# A nanobody against ribosomal protein bS16

The binder covers a patch of β-strands and a neighbouring loop on small ribosomal subunit protein bS16 from the PVC group, a surface that mixes aromatic and aliphatic side chains with polar and charged ones.

Target sequence: MALKIRLRQQGRRNHVVYRLVLADVESPRDGKYIELLGWYDPHSSINYQLKSERIFYWLERGAQLSSKAEALVKQGAPGVYSALLSKQEARKLVVRKKRRAYRQRRSTQREEAAKDATK

Starting nanobody (VHH): QVQLQESGGGLVQAGGSLRLSCAASGITLKDNLMAWYRQTPGKQRERIAIIWGDVPPKYVDSVKGRFTISRDDAKNTMYLQMNSLIPEDTAVYYCNLVRYLPSGDEEFWGRGTQVTVSS

In silico complex, binder last:
Amino acid sequence: MALKIRLRQQGRRNHVVYRLVLADVESPRDGKYIELLGWYDPHSSINYQLKSERIFYWLERGAQLSSKAEALVKQGAPGVYSALLSKQEARKLVVRKKRRAYRQRRSTQREEAAKDATK
Amino acid sequence: QVQLQESGGGLVQAGGSLRLSCAASGITLKDNLMAWYRQTPGKQRERIAIIWGDVPPKYVDSVKGRFTISRDDAKNTMYLQMNSLIPEDTAVYYCNLVRYLPSGDEEFWGRGTQVTVSS
């Protein structure tokens, strides 16, 4: 089952507000959700609050993050967002090191094989 | 029946302090979004402070550092400690509660309490 953190629309036509929710990816945008993670009201000077620790908990468990929800998390829980980006960058570096080492071993093996073949 | 009742308003000299209370009946305050609003004649109500579960409170800039919102779950009461009051703080102060439900939001208001800050 795939889980997603996304904005769920609430309110009326001229006063739209949003809930930040954890939901099944297959659930309708404005349907059932599993957990309330925050709220966003673009019409208020105090316009959001986020449960940063709960957001981080689900992101660590592989929950997807919609682009609009990502923008809100970046603004309202920058520590959570920074931690996510740092882990992604660390994984990229590990993959790059493994690829470089593999290519280096194959290059050395080809050189040794080529030398043997000329003898 | 859900009722919110404010108290603690009155006349105070500039530089003074007041503590507003909002007692709730028919609903628990814990886990619901609680706010203080204020309204001056001829203006729309302004949300000035919010508290929600264990999330850090938020304030508008005009009261930040001077006002403190808090909640006593055992007494089912929300407070607003107002320090360093200025004449511009003169307003009717309202207690507000929003209960988030899957079916929609329920919103409740107190009747308001007058705060008058003399120069």
């Amino acid at each position: 089952m795939a889980l997603k953190i996304r904005l769920r629309q609430q309110g009326r036509r001229n006063h739209v507000v949003y809930r930040l929710v954890l939901a099944d990816v297959e659930s309708p945008r404005d349907g059932k959700y599993i957990e309330l993670l925050g709220w966003y009201d673009p019409h208020s000077s105090i316009n959001y609050q986020l449960k940063s620790e709960r957001i981080f908990y689900w992101l660590e468990r592989g929950a997807q993050l919609s682009s609009k929800a990502e923008a809100l998390v970046k603004q309202g829980a920058p520590g959570v967002y920074s931690a996510l980006l740092s882990k992604q960058e660390a994984r990229k570096l590990v993959v790059r090191k493994k690829r470089r080492a593999y290519r280096q071993r194959r290059s050395t093996q080809r050189e040794e094989a080529a030398k043997d073949a000329t003898k | 029946q859900v009722q919110l009742q404010e108290s603690g308003g009155g006349l105070v000299q500039a530089g003074g302090s007041l503590r507003l209370s909002c007692a709730a009946s028919g609903i628990t305050l814990k886990d619901n979004l609680m706010a203080w609003y204020r309204q001056t004649p001829g203006k729309q109500r302004e949300r000035i402070a919010i508290i929600w579960g264990d999330v850090p409170p938020k304030y508008v800039d005009s009261v930040k550092g001077r006002f403190t919102i808090s909640r006593d779950d055992a007494k089912n009461t929300m407070y607003l400690q107002m320090n360093s009051l200025i004449p511009e703080d003169t307003a009717v102060y309202y207690c507000n509660l929003v209960r988030y439900l899957p079916s929609g939001d329920e919103e409740f208001w107190g009747r308001g309490t007058q705060v008058t800050v003399s120069s």

All structures and changes in binding described here come from computation, with nothing measured in the lab. Residues are numbered sequentially along each chain, without an antibody numbering scheme. Each candidate makes substitutions in the reference, the best binder up to that point, and is compared with it.

## The CDR2 strand and the CDR3 loop

Q: What happens when Ile50 in the binder's CDR2 changes to Gln?

A: The candidate is predicted to bind worse and is set aside. Ile50 rests against the target's Trp39, Ile46 and Gln49. Glutamine keeps these contacts and adds a hydrogen bond to Gln49, while binder Arg47 gains contact with Ile46. The new bond may not repay the cost of placing a polar amide between hydrophobic neighbours.

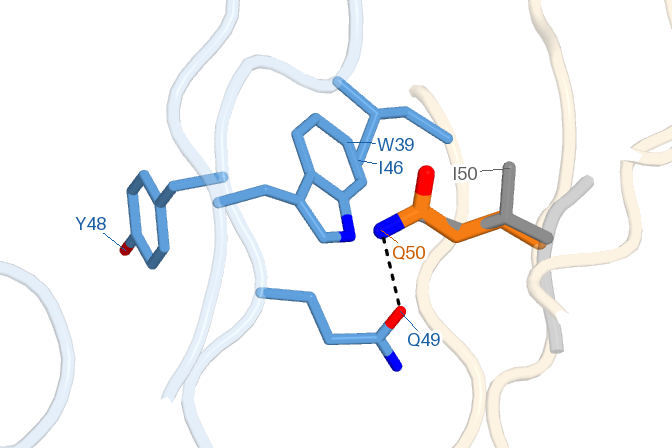
Ile50 to Gln, with the old side chain in gray, the new one in orange, and target Trp39, Ile46, Tyr48 and Gln49 in blue. Throughout, dashed lines are the polar contacts of just the one model drawn; a bond that most other predictions lack is treated as absent in the text.

Q: How does Tyr59 to Asn, also in CDR2, fare?

A: Predicted binding is about the same, and Tyr59 stays. Either residue only grazes the target's Ile46, so this side chain probably contributes little to the interface.

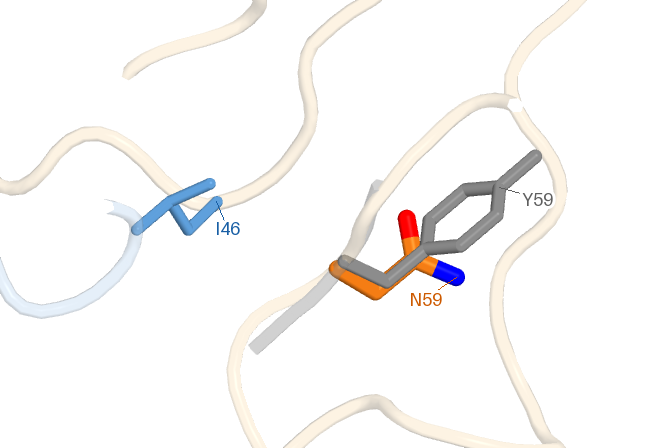
Tyr59 to Asn, shown with target Ile46.

Q: What about Leu101 to Glu in CDR3?

A: It is predicted to bind about as well as the reference and is not kept. Both residues hydrogen-bond to the target's Arg19 through their own backbone. The added negative charge forms no salt bridge with that arginine in the model.

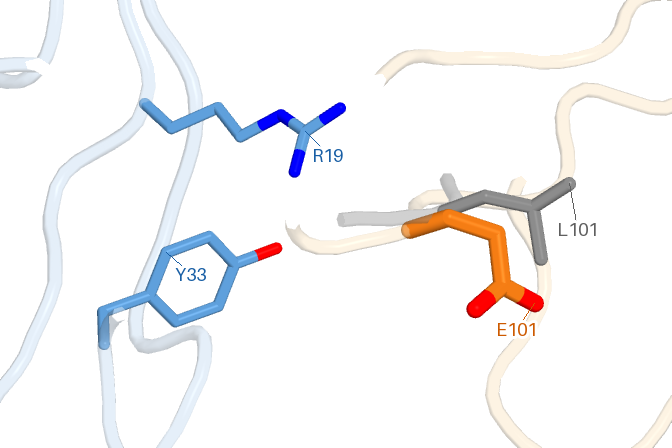
Leu101 to Glu, with target Arg19 and Tyr33.

Q: What does Ile50 to Phe do in CDR2?

A: This candidate is predicted to bind far worse, so Ile50 remains. The altered binder cannot be placed reliably on the target, leaving its contacts unknown. A plausible reason is that a rigid ring is too bulky for the space isoleucine occupies among target Trp39, Ile46 and Gln49.

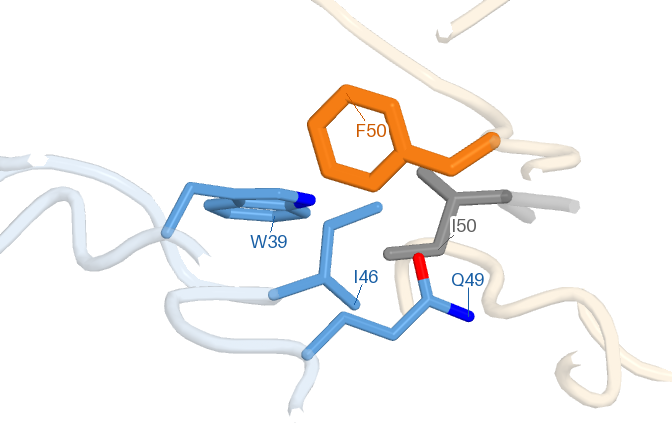
Ile50 to Phe, with target Trp39, Ile46 and Gln49.

Q: And Asp105 to Ile in CDR3?

A: Predicted binding is far worse, and the substitution is dropped. Asp105 forms a salt bridge with the target's Arg19, which an uncharged isoleucine cannot do. No dependable complex emerges for the candidate, so the lost charge pair is a likely explanation only.

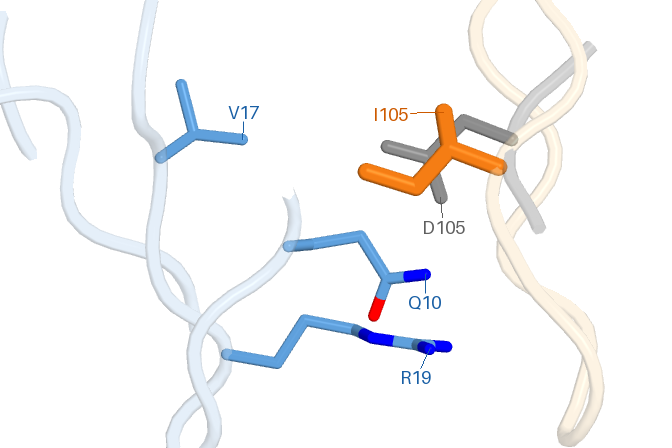
Asp105 to Ile, with target Gln10, Val17 and Arg19.

Q: What follows from changing Leu101 to Gly in CDR3?

A: Predicted binding is essentially unchanged, and the reference keeps leucine. The backbone hydrogen bond to target Arg19 survives removal of the whole side chain. Together with the glutamate result, this suggests that position 101 works through its main chain.

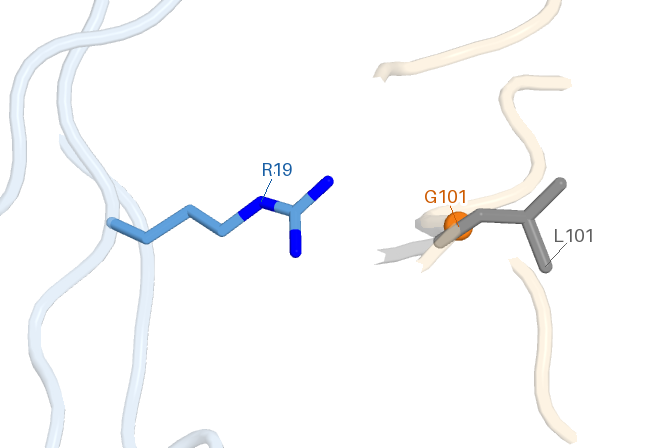
Leu101 to Gly, shown with target Arg19.

## CDR1 and CDR2 against the target's strands

Q: How does Leu33 to Phe in CDR1 compare?

A: The candidate is predicted to bind much like the reference and is not carried forward. Phenylalanine lies against the target's Trp39, as leucine does. Elsewhere, binder Pro102 gains contact with target Tyr33 and binder Arg47 loses contact with Trp39, shifts that may offset each other.

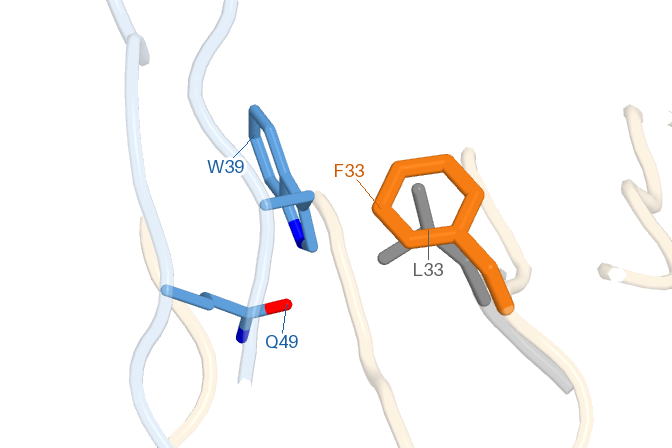
Leu33 to Phe, with target Trp39 and Gln49.

Q: What is the effect of Trp52 to Ile in CDR2?

A: The binder is predicted to bind far worse, so Trp52 stays. Its broad indole ring spreads over the target's Leu36, Gly38, Trp39, Gln49 and Lys51. The isoleucine version has no well-defined placement. A small branched side chain probably cannot cover the same surface, which includes the backbone left exposed by a glycine.

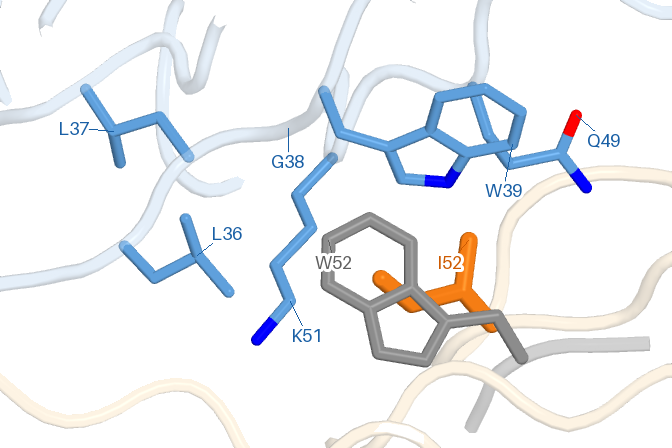
Trp52 to Ile, with target Leu36, Leu37, Gly38, Trp39, Gln49 and Lys51.

Q: What happens with Lys58 to Phe, further along CDR2?

A: Predicted binding becomes far worse, and lysine is retained. Lys58 lies along target Ile46 and Tyr48 and hydrogen-bonds to the backbone of Tyr48. Phenylalanine offers a hydrophobic surface but no side-chain donor. That could matter, although the candidate's structure is too uncertain to confirm it.

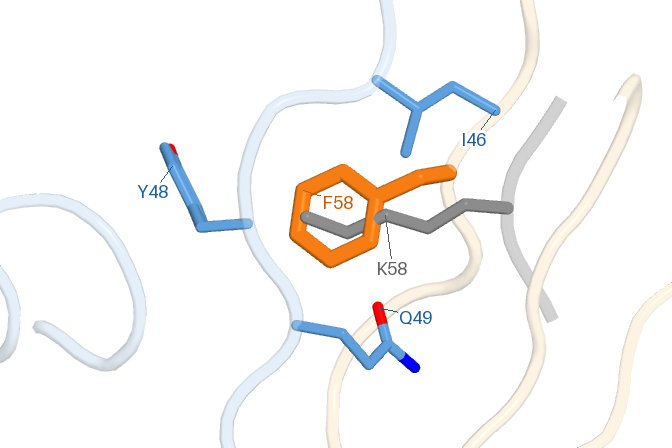
Lys58 to Phe, with target Ile46, Tyr48 and Gln49.

Q: What about Lys58 to His?

A: This too is predicted to bind far worse and is discarded, again without a trustworthy model of the complex. Histidine can donate a hydrogen bond, so polarity alone seems insufficient. Both rings lack lysine's long, flexible reach toward the target's Tyr48 backbone, and neither reliably carries its positive charge.

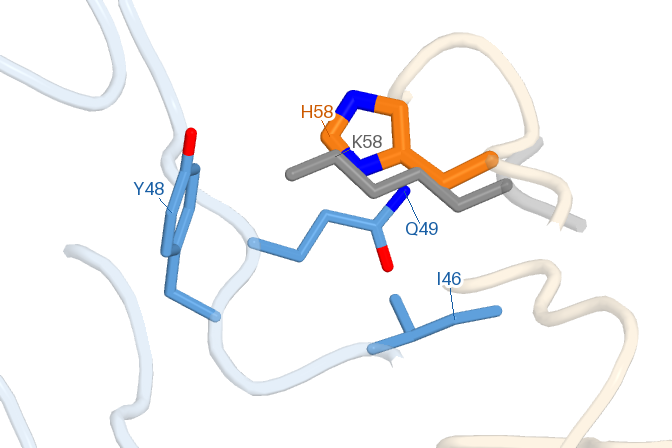
Lys58 to His, with target Ile46, Tyr48 and Gln49.

## The surface around target Leu36 and Trp39

Q: How does Tyr100 to Val in CDR3 fare?

A: It is predicted to bind better and becomes the reference. Tyr100 contacts the target's Arg19, Leu36 and Trp39. Valine keeps Arg19 and Leu36, gives up Trp39, and makes a backbone hydrogen bond to target Tyr33, which binder Pro102 now also touches. The smaller residue may let the loop settle more comfortably.

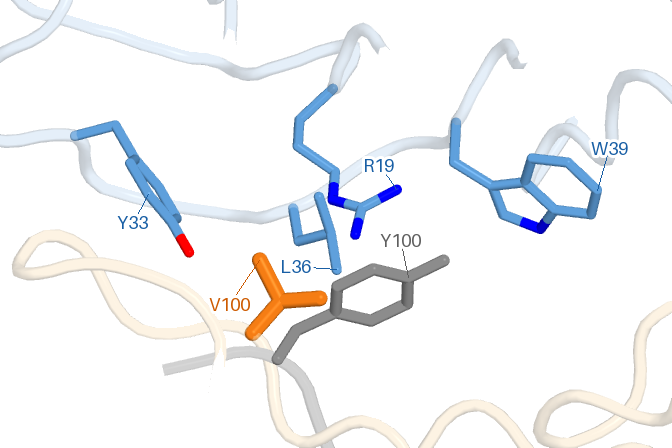
Tyr100 to Val, with target Arg19, Tyr33, Leu36 and Trp39.

Q: With Val100 in place, what does Trp52 to Phe do in CDR2?

A: The candidate is predicted to bind worse, and tryptophan stays. Phenylalanine touches the same target residues as Trp52 does in this reference: Leu36, Leu37, Gly38, Trp39, Gln49 and Lys51. Binder Ile50 gains a backbone hydrogen bond to Gln49, while binder Asp105 loses a hydrogen bond to target Gln10. The smaller ring probably covers the patch less fully, which fits the larger loss with isoleucine.

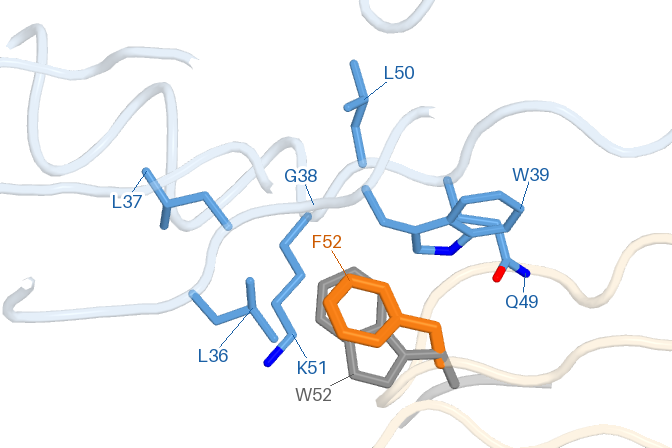
Trp52 to Phe, with the target stretches Leu36 to Trp39 and Gln49 to Lys51.

Q: What comes of pairing Ile50 to Thr in CDR2 with Val100 to Leu in CDR3?

A: The candidate is predicted to bind better, and both substitutions enter the reference. Thr50 keeps contact with target Ile46, leaves Trp39, and hydrogen-bonds to Gln49 where isoleucine only leans on it. Leu100 stays against target Leu36, and its backbone bonds to Arg19 instead of Tyr33.

Nearby, the binder's framework gains contacts with the target loop: Arg47 makes a backbone hydrogen bond to Ser45 and rests on Ile46, and Val60 meets Ser45. In exchange, binder Trp52, Pro102 and Asp105 lose their respective contacts with target Leu37, Tyr33 and Gln10. Neither substitution is tested alone, so neither can take the credit.

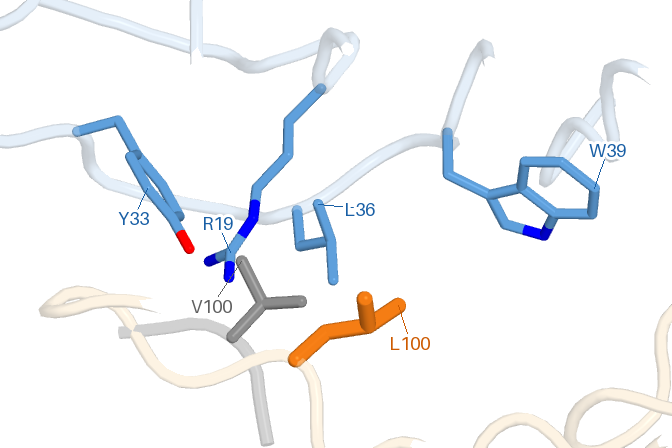
Val100 to Leu, with target Arg19, Tyr33, Leu36 and Trp39.

Q: What happens when Leu100 in CDR3 changes to Phe?

A: The result is predicted to bind better and becomes the reference, with Thr50 retained. Phe100 gives up leucine's backbone hydrogen bond to target Arg19 but lies against Arg19, Leu36 and Trp39 together, and this wider packing may explain the gain. The original tyrosine touches the same residues, so contacts alone do not explain the preference. Its hydroxyl may be poorly accommodated, though the two rings are never compared in the same background.

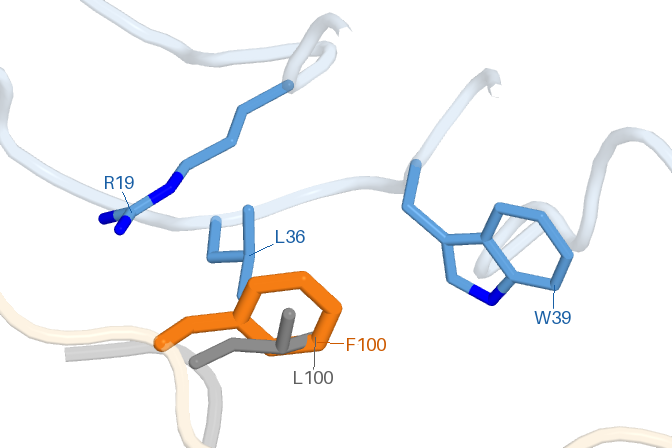
Leu100 to Phe, with target Arg19, Leu36 and Trp39.

## The CDR2 turn beside target Gln49

Q: How do Trp52 to Asn and Pro57 to His fare together in CDR2?

A: The candidate is predicted to bind far worse, and neither is kept. Its position on the target is uncertain. In the reference, Trp52 covers the patch around target Gly38, whereas Pro57 only brushes Gln49. Losing the indole is the likelier cause, given the other substitutions at 52, but replacing proline could also change the loop's shape.

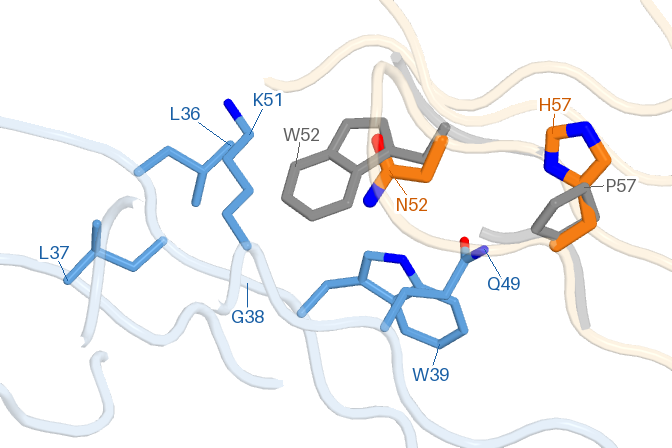
Trp52 to Asn and Pro57 to His, laid onto the reference's pose, with target Leu36, Leu37, Gly38, Trp39, Gln49 and Lys51.

Q: What does Pro56 to Thr do in CDR2?

A: Predicted binding stays about level, and Pro56 remains. Both residues hydrogen-bond to the target's Gln49 through their own backbone, a contact that apparently does not need the proline ring.

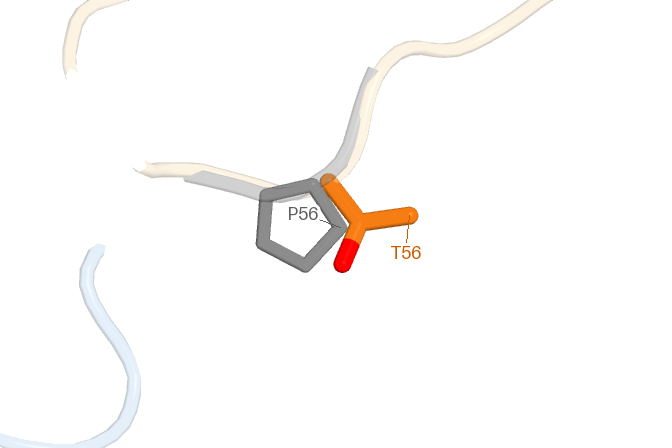
A close-up of Pro56 to Thr.

## The whole interface

The best design carries Ile50 to Thr and Tyr100 to Phe. It is predicted to bind far better than the starting nanobody, and its interface is modelled with confidence.

Final sequence: QVQLQESGGGLVQAGGSLRLSCAASGITLKDNLMAWYRQTPGKQRERIATIWGDVPPKYVDSVKGRFTISRDDAKNTMYLQMNSLIPEDTAVYYCNLVRFLPSGDEEFWGRGTQVTVSS

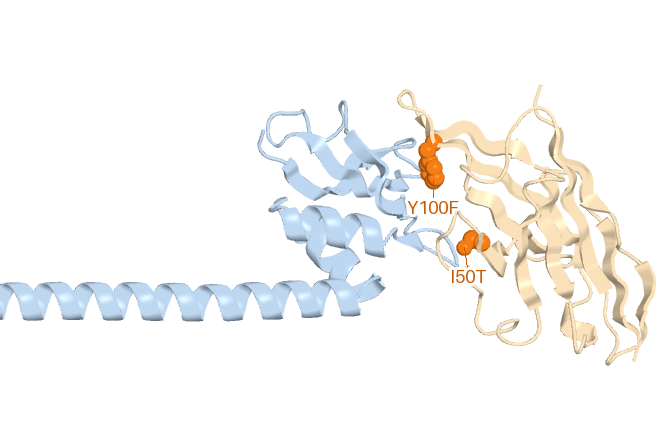
The final complex, with the target in pale blue, the binder in pale orange, and the side chains that differ from the start as orange spheres.

Q: What does this target want from a binder?

A: The predictions favor aromatic cover over the target's Leu36 and Trp39, supplied by tryptophan at binder position 52 and phenylalanine at 100. Around this core, they favor a long, positive lysine at 58 reaching the backbone of target Tyr48, and an acidic aspartate at 105 facing target Arg19. Position 50 appears to suit a compact, β-branched residue, though the evidence for threonine comes from a paired substitution. Framework Arg47 forms a salt bridge with target Asp41 but is never varied, so its importance is untested.

Binder positions 33, 56, 59 and 101 tolerate the substitutions tried, without predicted gain. The predictions argue against shrinking Trp52, replacing Lys58 with a ring, making Asp105 hydrophobic, or putting glutamine or phenylalanine at position 50.